Nanobody substitutions against a STAS/SEC14 domain-containing protein

A binder at this site must cover nonpolar side chains on strands and helices while also accommodating the charged groups, amides and exposed backbone among them. Burying a nonpolar group is generally favorable, but taking water away from a polar one is costly unless a new partner replaces it. The target is a STAS/SEC14 domain-containing protein from Paracoccaceae, and the binder is a nanobody (VHH).

Target sequence: MPASFTILPERGLVYVHYSGFVTIGDTRDAIADYLRHPASRPGQMQLVDLSDVTGFEDDIVELIKLQAGKADLFRPADGIQTLLVYYAPHDEGFAMAKLILRSWQGVTSVMATIQRHEAEALDILGQPERRMHDLLSAAG

Starting nanobody: EVQLVESGGGLVQPGRSLTLSCAASGFTVDDALSGWYRQAPGKQRELVAAINGRATRHADSVKGRFTISRDNAKNSIYLQMNSLRPEDTALYYCAAFDNPDVSAYWGQGTQVTVSS

Folding the sequences together gives this model.
């Protein structure tokens, strides 16, 4: 699957992994699966790993529609904003991340940023691990 | 050259208040995701509060007591800390995450000590 996720409930965090060529449909399907998952919760932070992305569907209009739908689903009752960090150390993932950030413009329920360095991405999310491998191993 | 300089830390009694300030130079905090983080001795650094535009997020442990804010005219980020407790004792760092072509910026930290 070009898009997959792992929920880390004790950390209030979702690890999302994209790989290969990523379509809008891949993202939509992953979101639907996440929303049906019993451990999903409003306000969970997201670490979005784009390090294995080699290409992506560049359709800003469809992405804006998708993000508007996600924003409505992530709006918590107490005004908690969703923090999203896009880890994009390579050019293709970085280009994808920049398109995604444009698609979030004007959405007030989301705080999003891009990081090229793994440890900085984890730092922003307040995670003690310096590598995502260690994060995923420690959480089981 | 980009710099973030924290100030306002100190030694205070439980129940008192402090305001931390983070002055930025070399970039504009206006549209950046910014935050306050803290690290207590022997513990890992944790997110205290974040701000992007008008949206804010506070850690559960400080919700209702701490408030993050931004003053674009002074290019500064603030943390108002009320009802301080001994467990709030930590080195407090300001960070800014400018999008999308710039790395994260971190200050050197300001110490807050809450003790009787």
């Amino acid at each position: 699957m070009p898009a997959s996720f792992t929920i880390l409930p004790e950390r209030g965090l979702v690890y999302v992994h994209y790989s290969g060529f990523v379509t809008i449909g891949d993202t939509r399907d992953a979101i639907a699966d996440y929303l049906r998952h019993p451990a999903s919760r409003p306000g969970q932070m997201q670490l979005v790993d784009l390090s294995d992305v080699t290409g992506f569907e560049d359709d800003i209009v469809e992405l804006i529609k998708l993000q508007a739908g996600k924003a409505d689903l992530f709006r918590p009752a107490d005004g908690i904003q969703t923090l999203l960090v896009y880890y994009a150390p390579h050019d293709e993932g970085f280009a994808m991340a920049k398109l995604i950030l444009r698609s979030w413009q004007g959405v007030t329920s989301v705080m999003a940023t891009i990081q090229r360095h793994e440890a900085e991405a984890l730092d922003i999310l307040g995670q003690p691990e310096r590598r995502m491998h260690d994060l995923l191993s420690a959480a089981g | 050259e980009v710099q973030l300089v924290e100030s306002g830390g100190g030694l205070v009694q439980p129940g008192r208040s402090l305001t931390l300030s983070c002055a930025a130079s070399g970039f504009t905090v206006d549209d950046a995701l910014s935050g306050w983080y803290r690290q207590a001795p022997g513990k890992q650094r944790e997110l205290v509060a974040a701000i992007n535009g008008r949206a804010t997020r506070h850690a559960d442990s400080v919700k209702g007591r701490f408030t993050i804010s931004r003053d674009n005219a002074k290019n500064s980020i603030y943390l108002q800390m009320n009802s301080l407790r001994p467990e709030d004792t930590a080195l407090y760092y300001c960070a800014a995450f400018d999008n999308p072509d710039v790395s994260a910026y971190w200050g050197q930290g300001t110490q807050v000590t809450v003790s009787s």

All structures and outcomes here are computed rather than measured, with each substitution's effect inferred from a predicted interface. Numbering runs sequentially along each chain and follows no antibody convention. Each step makes a substitution in the baseline, meaning the best design so far, and is judged against it. CDR1, CDR2 and CDR3 are the nanobody's variable loops.

The first step, L33N in CDR1, gives a far poorer predicted binder. The original leucine rests against target T113, whereas the asparagine variant cannot be placed reliably on the target, so its contacts are unknown. The two side chains are similar in size, which suggests that the trouble lies in exchanging hydrocarbon for a polar amide. Leucine stays.

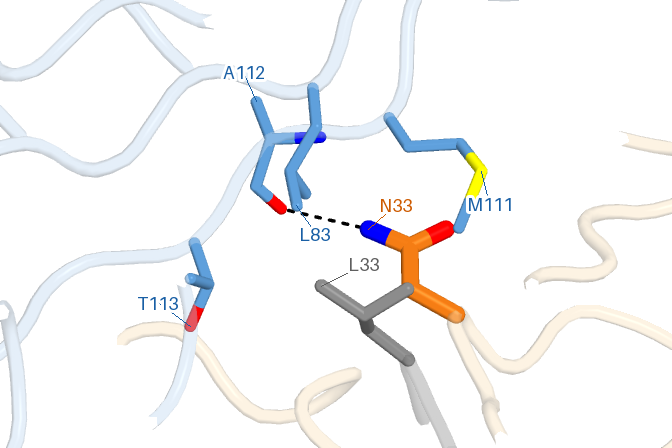
L33N beside target L83, M111, A112 and T113, with the old side chain in gray, the new one in orange and target residues in blue. Here and below, any dashes link polar atoms that lie close in one sampled model; a bond that most other predictions lack is treated as absent in the text.

With I51M in CDR2, predicted affinity is essentially unchanged. Isoleucine only grazes target M111, and methionine does the same. Swapping one nonpolar side chain for another probably matters little when neither is much engaged, and the baseline keeps isoleucine.

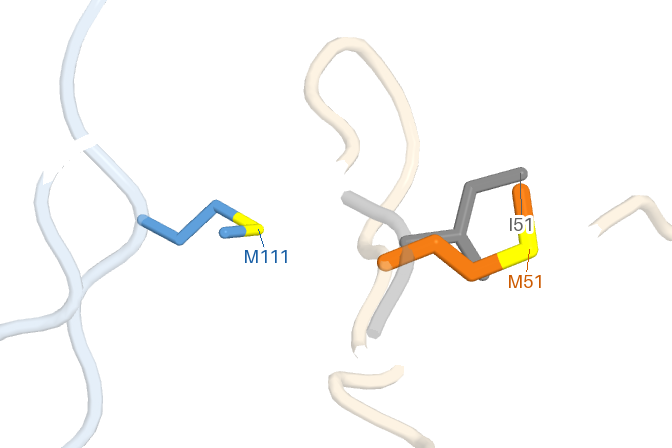
The I51M substitution, shown with target M111.

P100D, in CDR3, performs about as well as the baseline in silico. Proline lies against target F94 and I114, while aspartate gives up that packing and merely brushes target K98. Nearby, binder N99 gains a hydrogen bond to the target I114 backbone, and binder V102 settles against target F94 and Q115. These gains may offset the loss. Proline is retained.

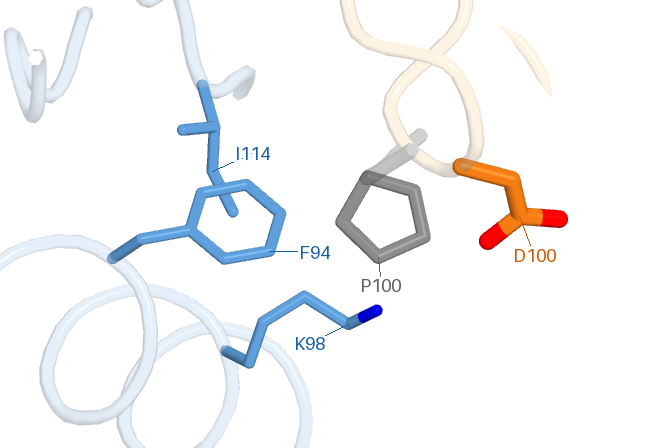
P100D near target F94, K98 and I114.

At the next CDR3 position, D101M is predicted to bind more weakly. The aspartate has only marginal contact with target F94, and the methionine variant yields no dependable binding geometry. Methionine might seem a natural neighbor for an aromatic ring, and these contacts do not explain the result. Aspartate remains.

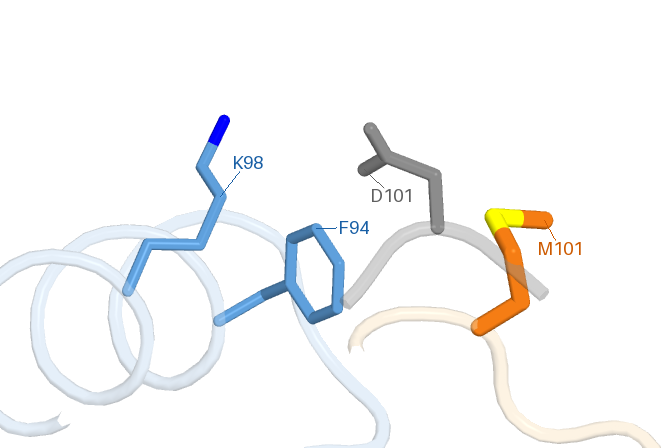
D101M alongside target F94 and K98.

Predicted affinity decreases with F97D in CDR3. Phenylalanine presses against target I124, a pairing of nonpolar groups, and with aspartate the arrangement of the complex becomes uncertain. A short carboxylate presumably covers isoleucine poorly and is costly to remove from water. The substitution is dropped.

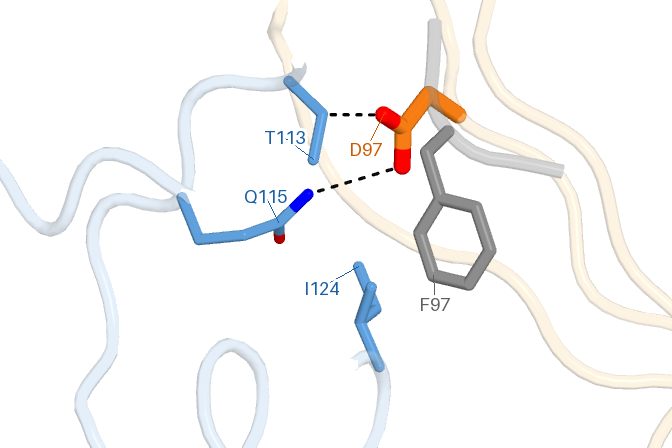
F97D with target T113, Q115 and I124.

A104V, toward the end of CDR3, underperforms in silico. Alanine scarcely reaches target E120, while valine packs against it. However, binder R45 loses its salt bridge to target D123, and binder P100 loses contact with target I114. The branched side chain may nudge the partners out of register, so that a local gain costs more elsewhere. Alanine stays.

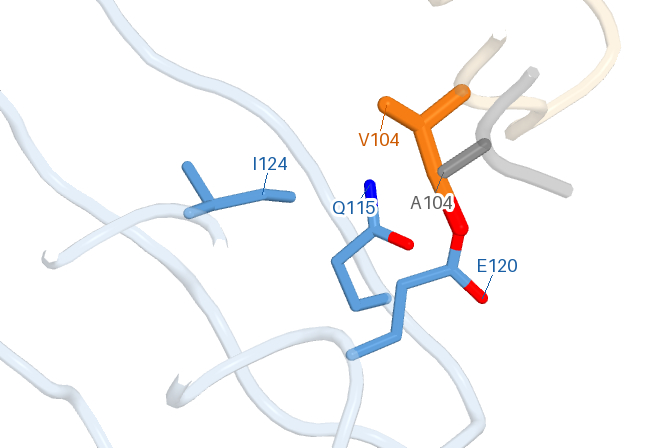
A104V beside target Q115, E120 and I124.

P100Q leaves predicted affinity about where it was. Glutamine makes no persistent target contact in place of proline's packing against F94 and I114. As with aspartate here, binder N99 hydrogen-bonds to the target I114 backbone and binder V102 meets target F94 and Q115. The loop seems to have an alternative, comparably good arrangement. The baseline is unchanged.

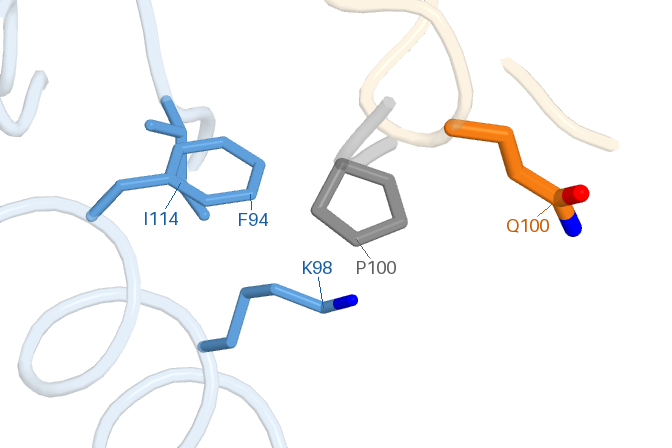
P100Q in the neighborhood of target F94, K98 and I114.

The D101Y variant is a poorer predicted binder. Aspartate's glancing contact with target F94 gives way to a complex too uncertain to interpret. Since methionine also underperforms, the loop may need aspartate's charge or compact polar shape, although the contacts do not establish this. Tyrosine is not kept.

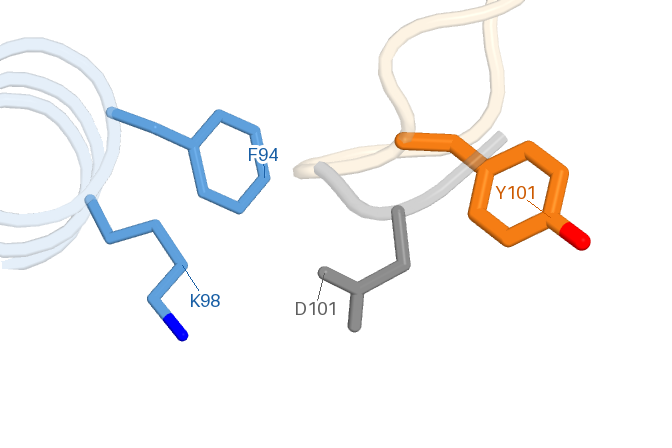
D101Y shown with target F94 and K98.

F97W is predicted to bind more tightly. Tryptophan preserves phenylalanine's contact with target I124, extends the packing to E120 and D123, and hydrogen-bonds to E120. Its larger ring system carries an NH donor, which plausibly suits a helix presenting both hydrocarbon and carboxylates. Binder L33 also gains contact with target I124, and binder R57 with target L83. F97W enters the baseline.

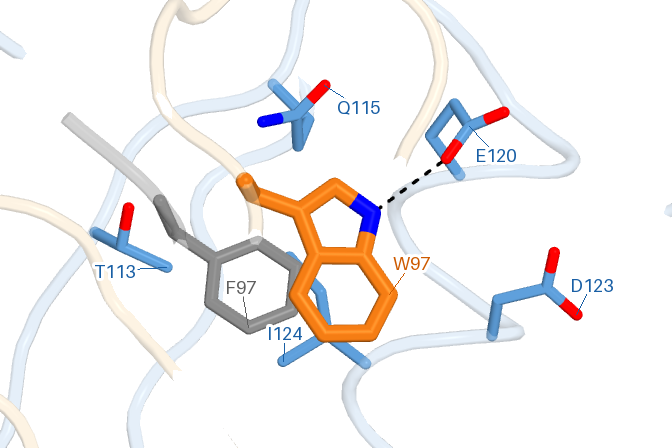
F97W among target T113, Q115, E120, D123 and I124.

N52D, in CDR2, decreases predicted affinity. In the current baseline, asparagine lies against target M111 and hydrogen-bonds to the backbone of target A112. Aspartate keeps only the packing, and binder W97 also stops packing against target E120. A likely reason is that an amide can donate a hydrogen bond, while a carboxylate of nearly the same shape cannot. Asparagine is retained.

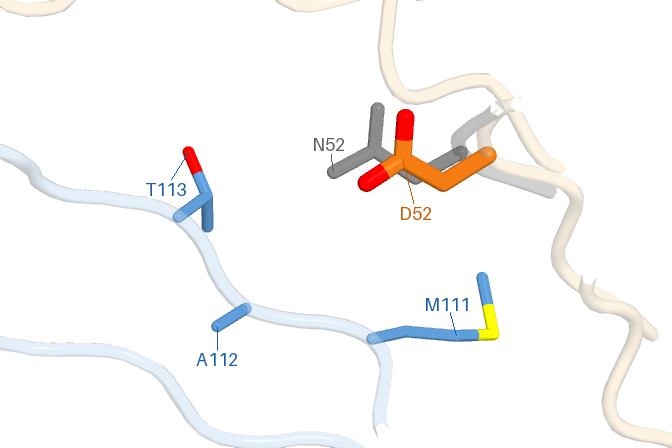
N52D next to target M111, A112 and T113.

A104Y is predicted to bind far more weakly. The alanine backbone now hydrogen-bonds to target E120, and the tyrosine variant has no trustworthy placement on the target. Together with the milder loss for valine, this suggests that the main chain approaches the helix closely and leaves little room for bulk. The baseline keeps alanine.

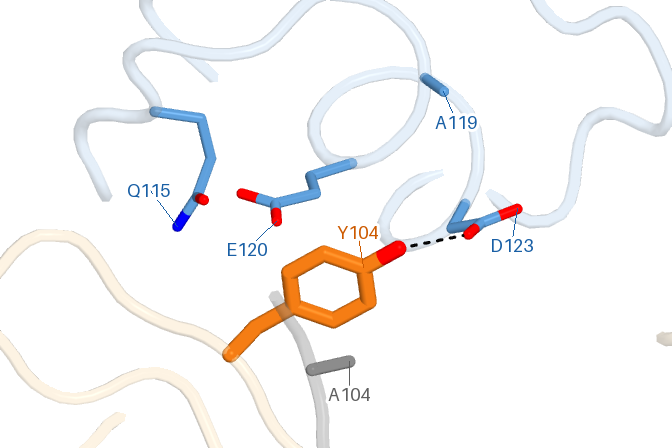
A104Y with target Q115, A119, E120 and D123.

A50I, in CDR2, outperforms the baseline in silico. Alanine contacts target M111, and isoleucine reaches both M111 and L83, nonpolar residues on the target's strands. Binder N52 loses its hydrogen bond to the target A112 backbone, and binder R57 its contact with L83, but fuller coverage of this hydrophobic patch apparently outweighs the losses. A50I is carried forward with F97W.

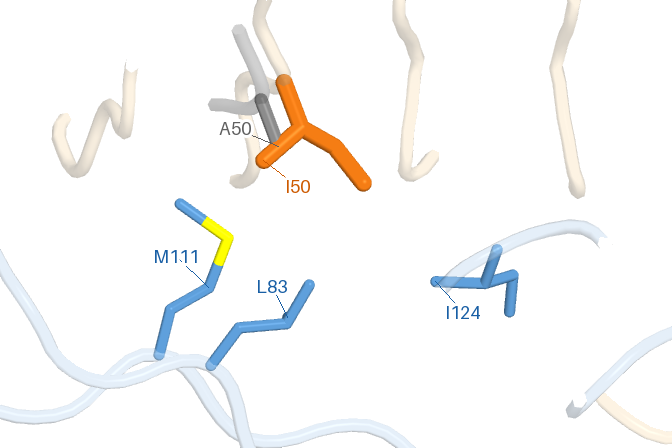
A50I beside target L83, M111 and I124.

With R57Y in CDR2, predicted affinity increases. Arginine hydrogen-bonds to the backbones of target G43 and Q81 and leans on I80. Tyrosine instead lies across target M45, Q81, T82 and L83. Binder T56 and H58 gain hydrogen bonds to Q81, and binder L33 reaches target M111, while binder K63 loses its salt bridge to target D78 and its packing against D78 and I80. The broad ring probably seats CDR2 better on the strands, leaving its neighbors to satisfy Q81. R57Y joins the baseline.

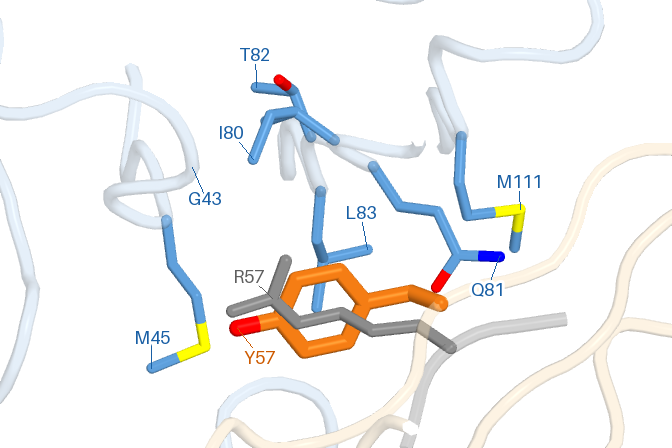
R57Y among target G43, M45, I80, Q81, T82, L83 and M111.

W97F, which restores the starting residue, makes a poorer predicted binder. Phenylalanine still meets target D123 and I124 but lacks tryptophan's packing and hydrogen bond with E120. Binder Y37 gains a hydrogen bond to the target D123 backbone, yet the contacts just acquired by binder L33, T56 and H58 disappear. Tryptophan thus seems to help position the wider interface, and it stays.

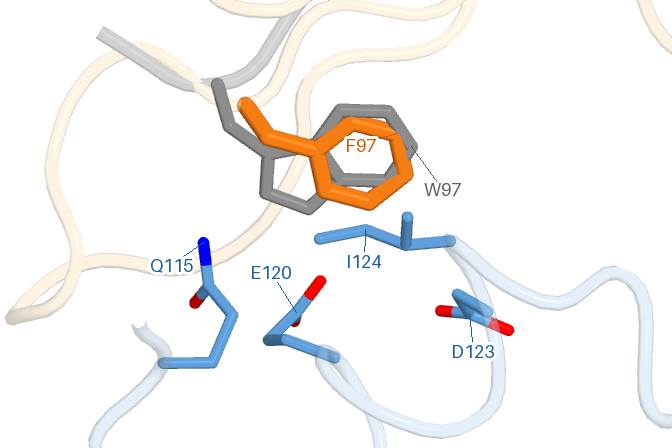
W97F near target Q115, E120, D123 and I124.

In CDR1, L33H underperforms in silico. Leucine by now touches target M111, T113 and I124. Histidine keeps M111 and T113 and adds a hydrogen bond to the threonine, but loses I124, while the backbone of binder N99 loses its bond to target Q115. As with asparagine, a polar group appears to be a poor replacement for nonpolar packing here. Leucine is kept.

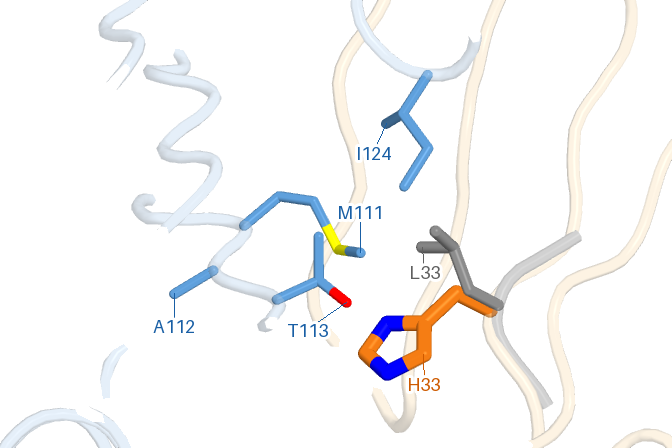
L33H alongside target M111, A112, T113 and I124.

Predicted affinity decreases sharply with D101G. In this baseline, aspartate rests against target R116 and hydrogen-bonds to target H117 through both side chain and backbone. Glycine offers only a backbone hydrogen bond to target Q115. Backbone bonds from binder N99, P100 and A104 to target Q115, R116 and E120, respectively, are lost too. Aspartate may organize CDR3, which would also fit the methionine and tyrosine results, and it remains.

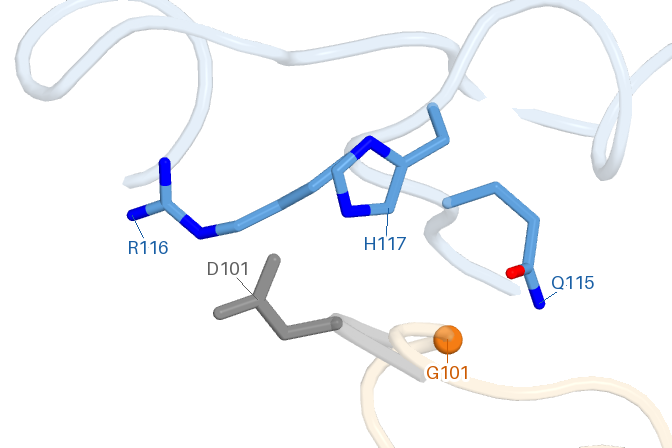
D101G with target Q115, R116 and H117.

T56L, in CDR2, is neither a better nor a poorer predicted binder. Threonine hydrogen-bonds to target Q81 through its backbone and side chain, whereas leucine only skims target Q81, T108 and M111. Binder L33 also loses contact with M111. The contacts do not explain why these losses cost so little. The baseline keeps threonine.

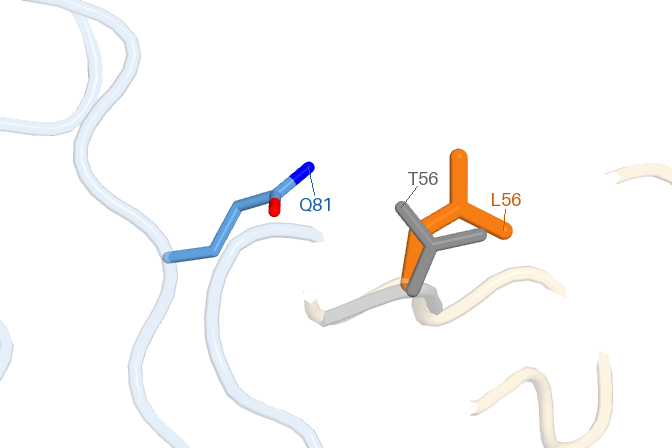
T56L next to target Q81.

The best design overall is A50I+R57Y+F97W. It is a far better predicted binder than the starting nanobody, and its interface is modelled with confidence.

Final sequence: EVQLVESGGGLVQPGRSLTLSCAASGFTVDDALSGWYRQAPGKQRELVAIINGRATYHADSVKGRFTISRDNAKNSIYLQMNSLRPEDTALYYCAAWDNPDVSAYWGQGTQVTVSS

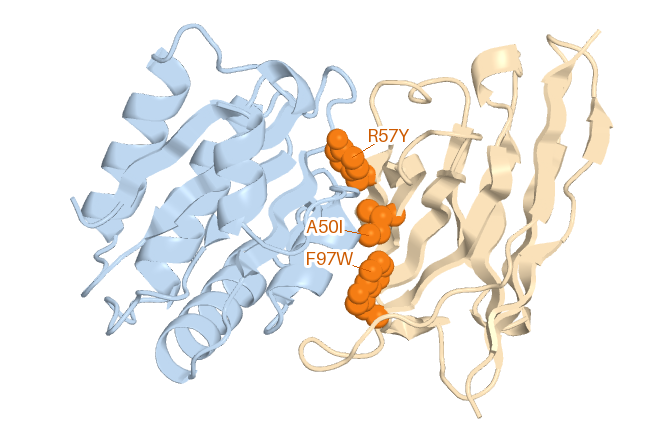
The whole final complex, with the target in pale blue, the binder in pale orange and the side chains of A50I+R57Y+F97W as orange spheres.

Against this target, the predictions favor nonpolar and aromatic packing bordered by hydrogen bonds. On the binder, isoleucine at 50 covers target L83 and M111, tyrosine at 57 spreads over target M45 and Q81 through L83, and leucine at 33 spans target M111, T113 and I124. Position 97 does best with tryptophan, which both packs along the target helix and hydrogen-bonds to E120. Around these, the predictions favor neutral asparagine at 52, aspartate at 101 facing target R116 and H117, and a small alanine at 104. Binder framework residues Y37 and Q44 contact target I124 and P128, respectively, though no step tests them.

The substitutions to avoid, on the same computed evidence, are polar residues at binder position 33, a carboxylate at 52 or 97, a smaller ring at 97, added bulk at 104, and methionine, tyrosine or glycine at 101. Positions 51, 56 and 100 tolerate the replacements tried without benefiting from them. An added contact alone does not ensure higher predicted affinity, so each side chain is best judged by what happens across the whole interface.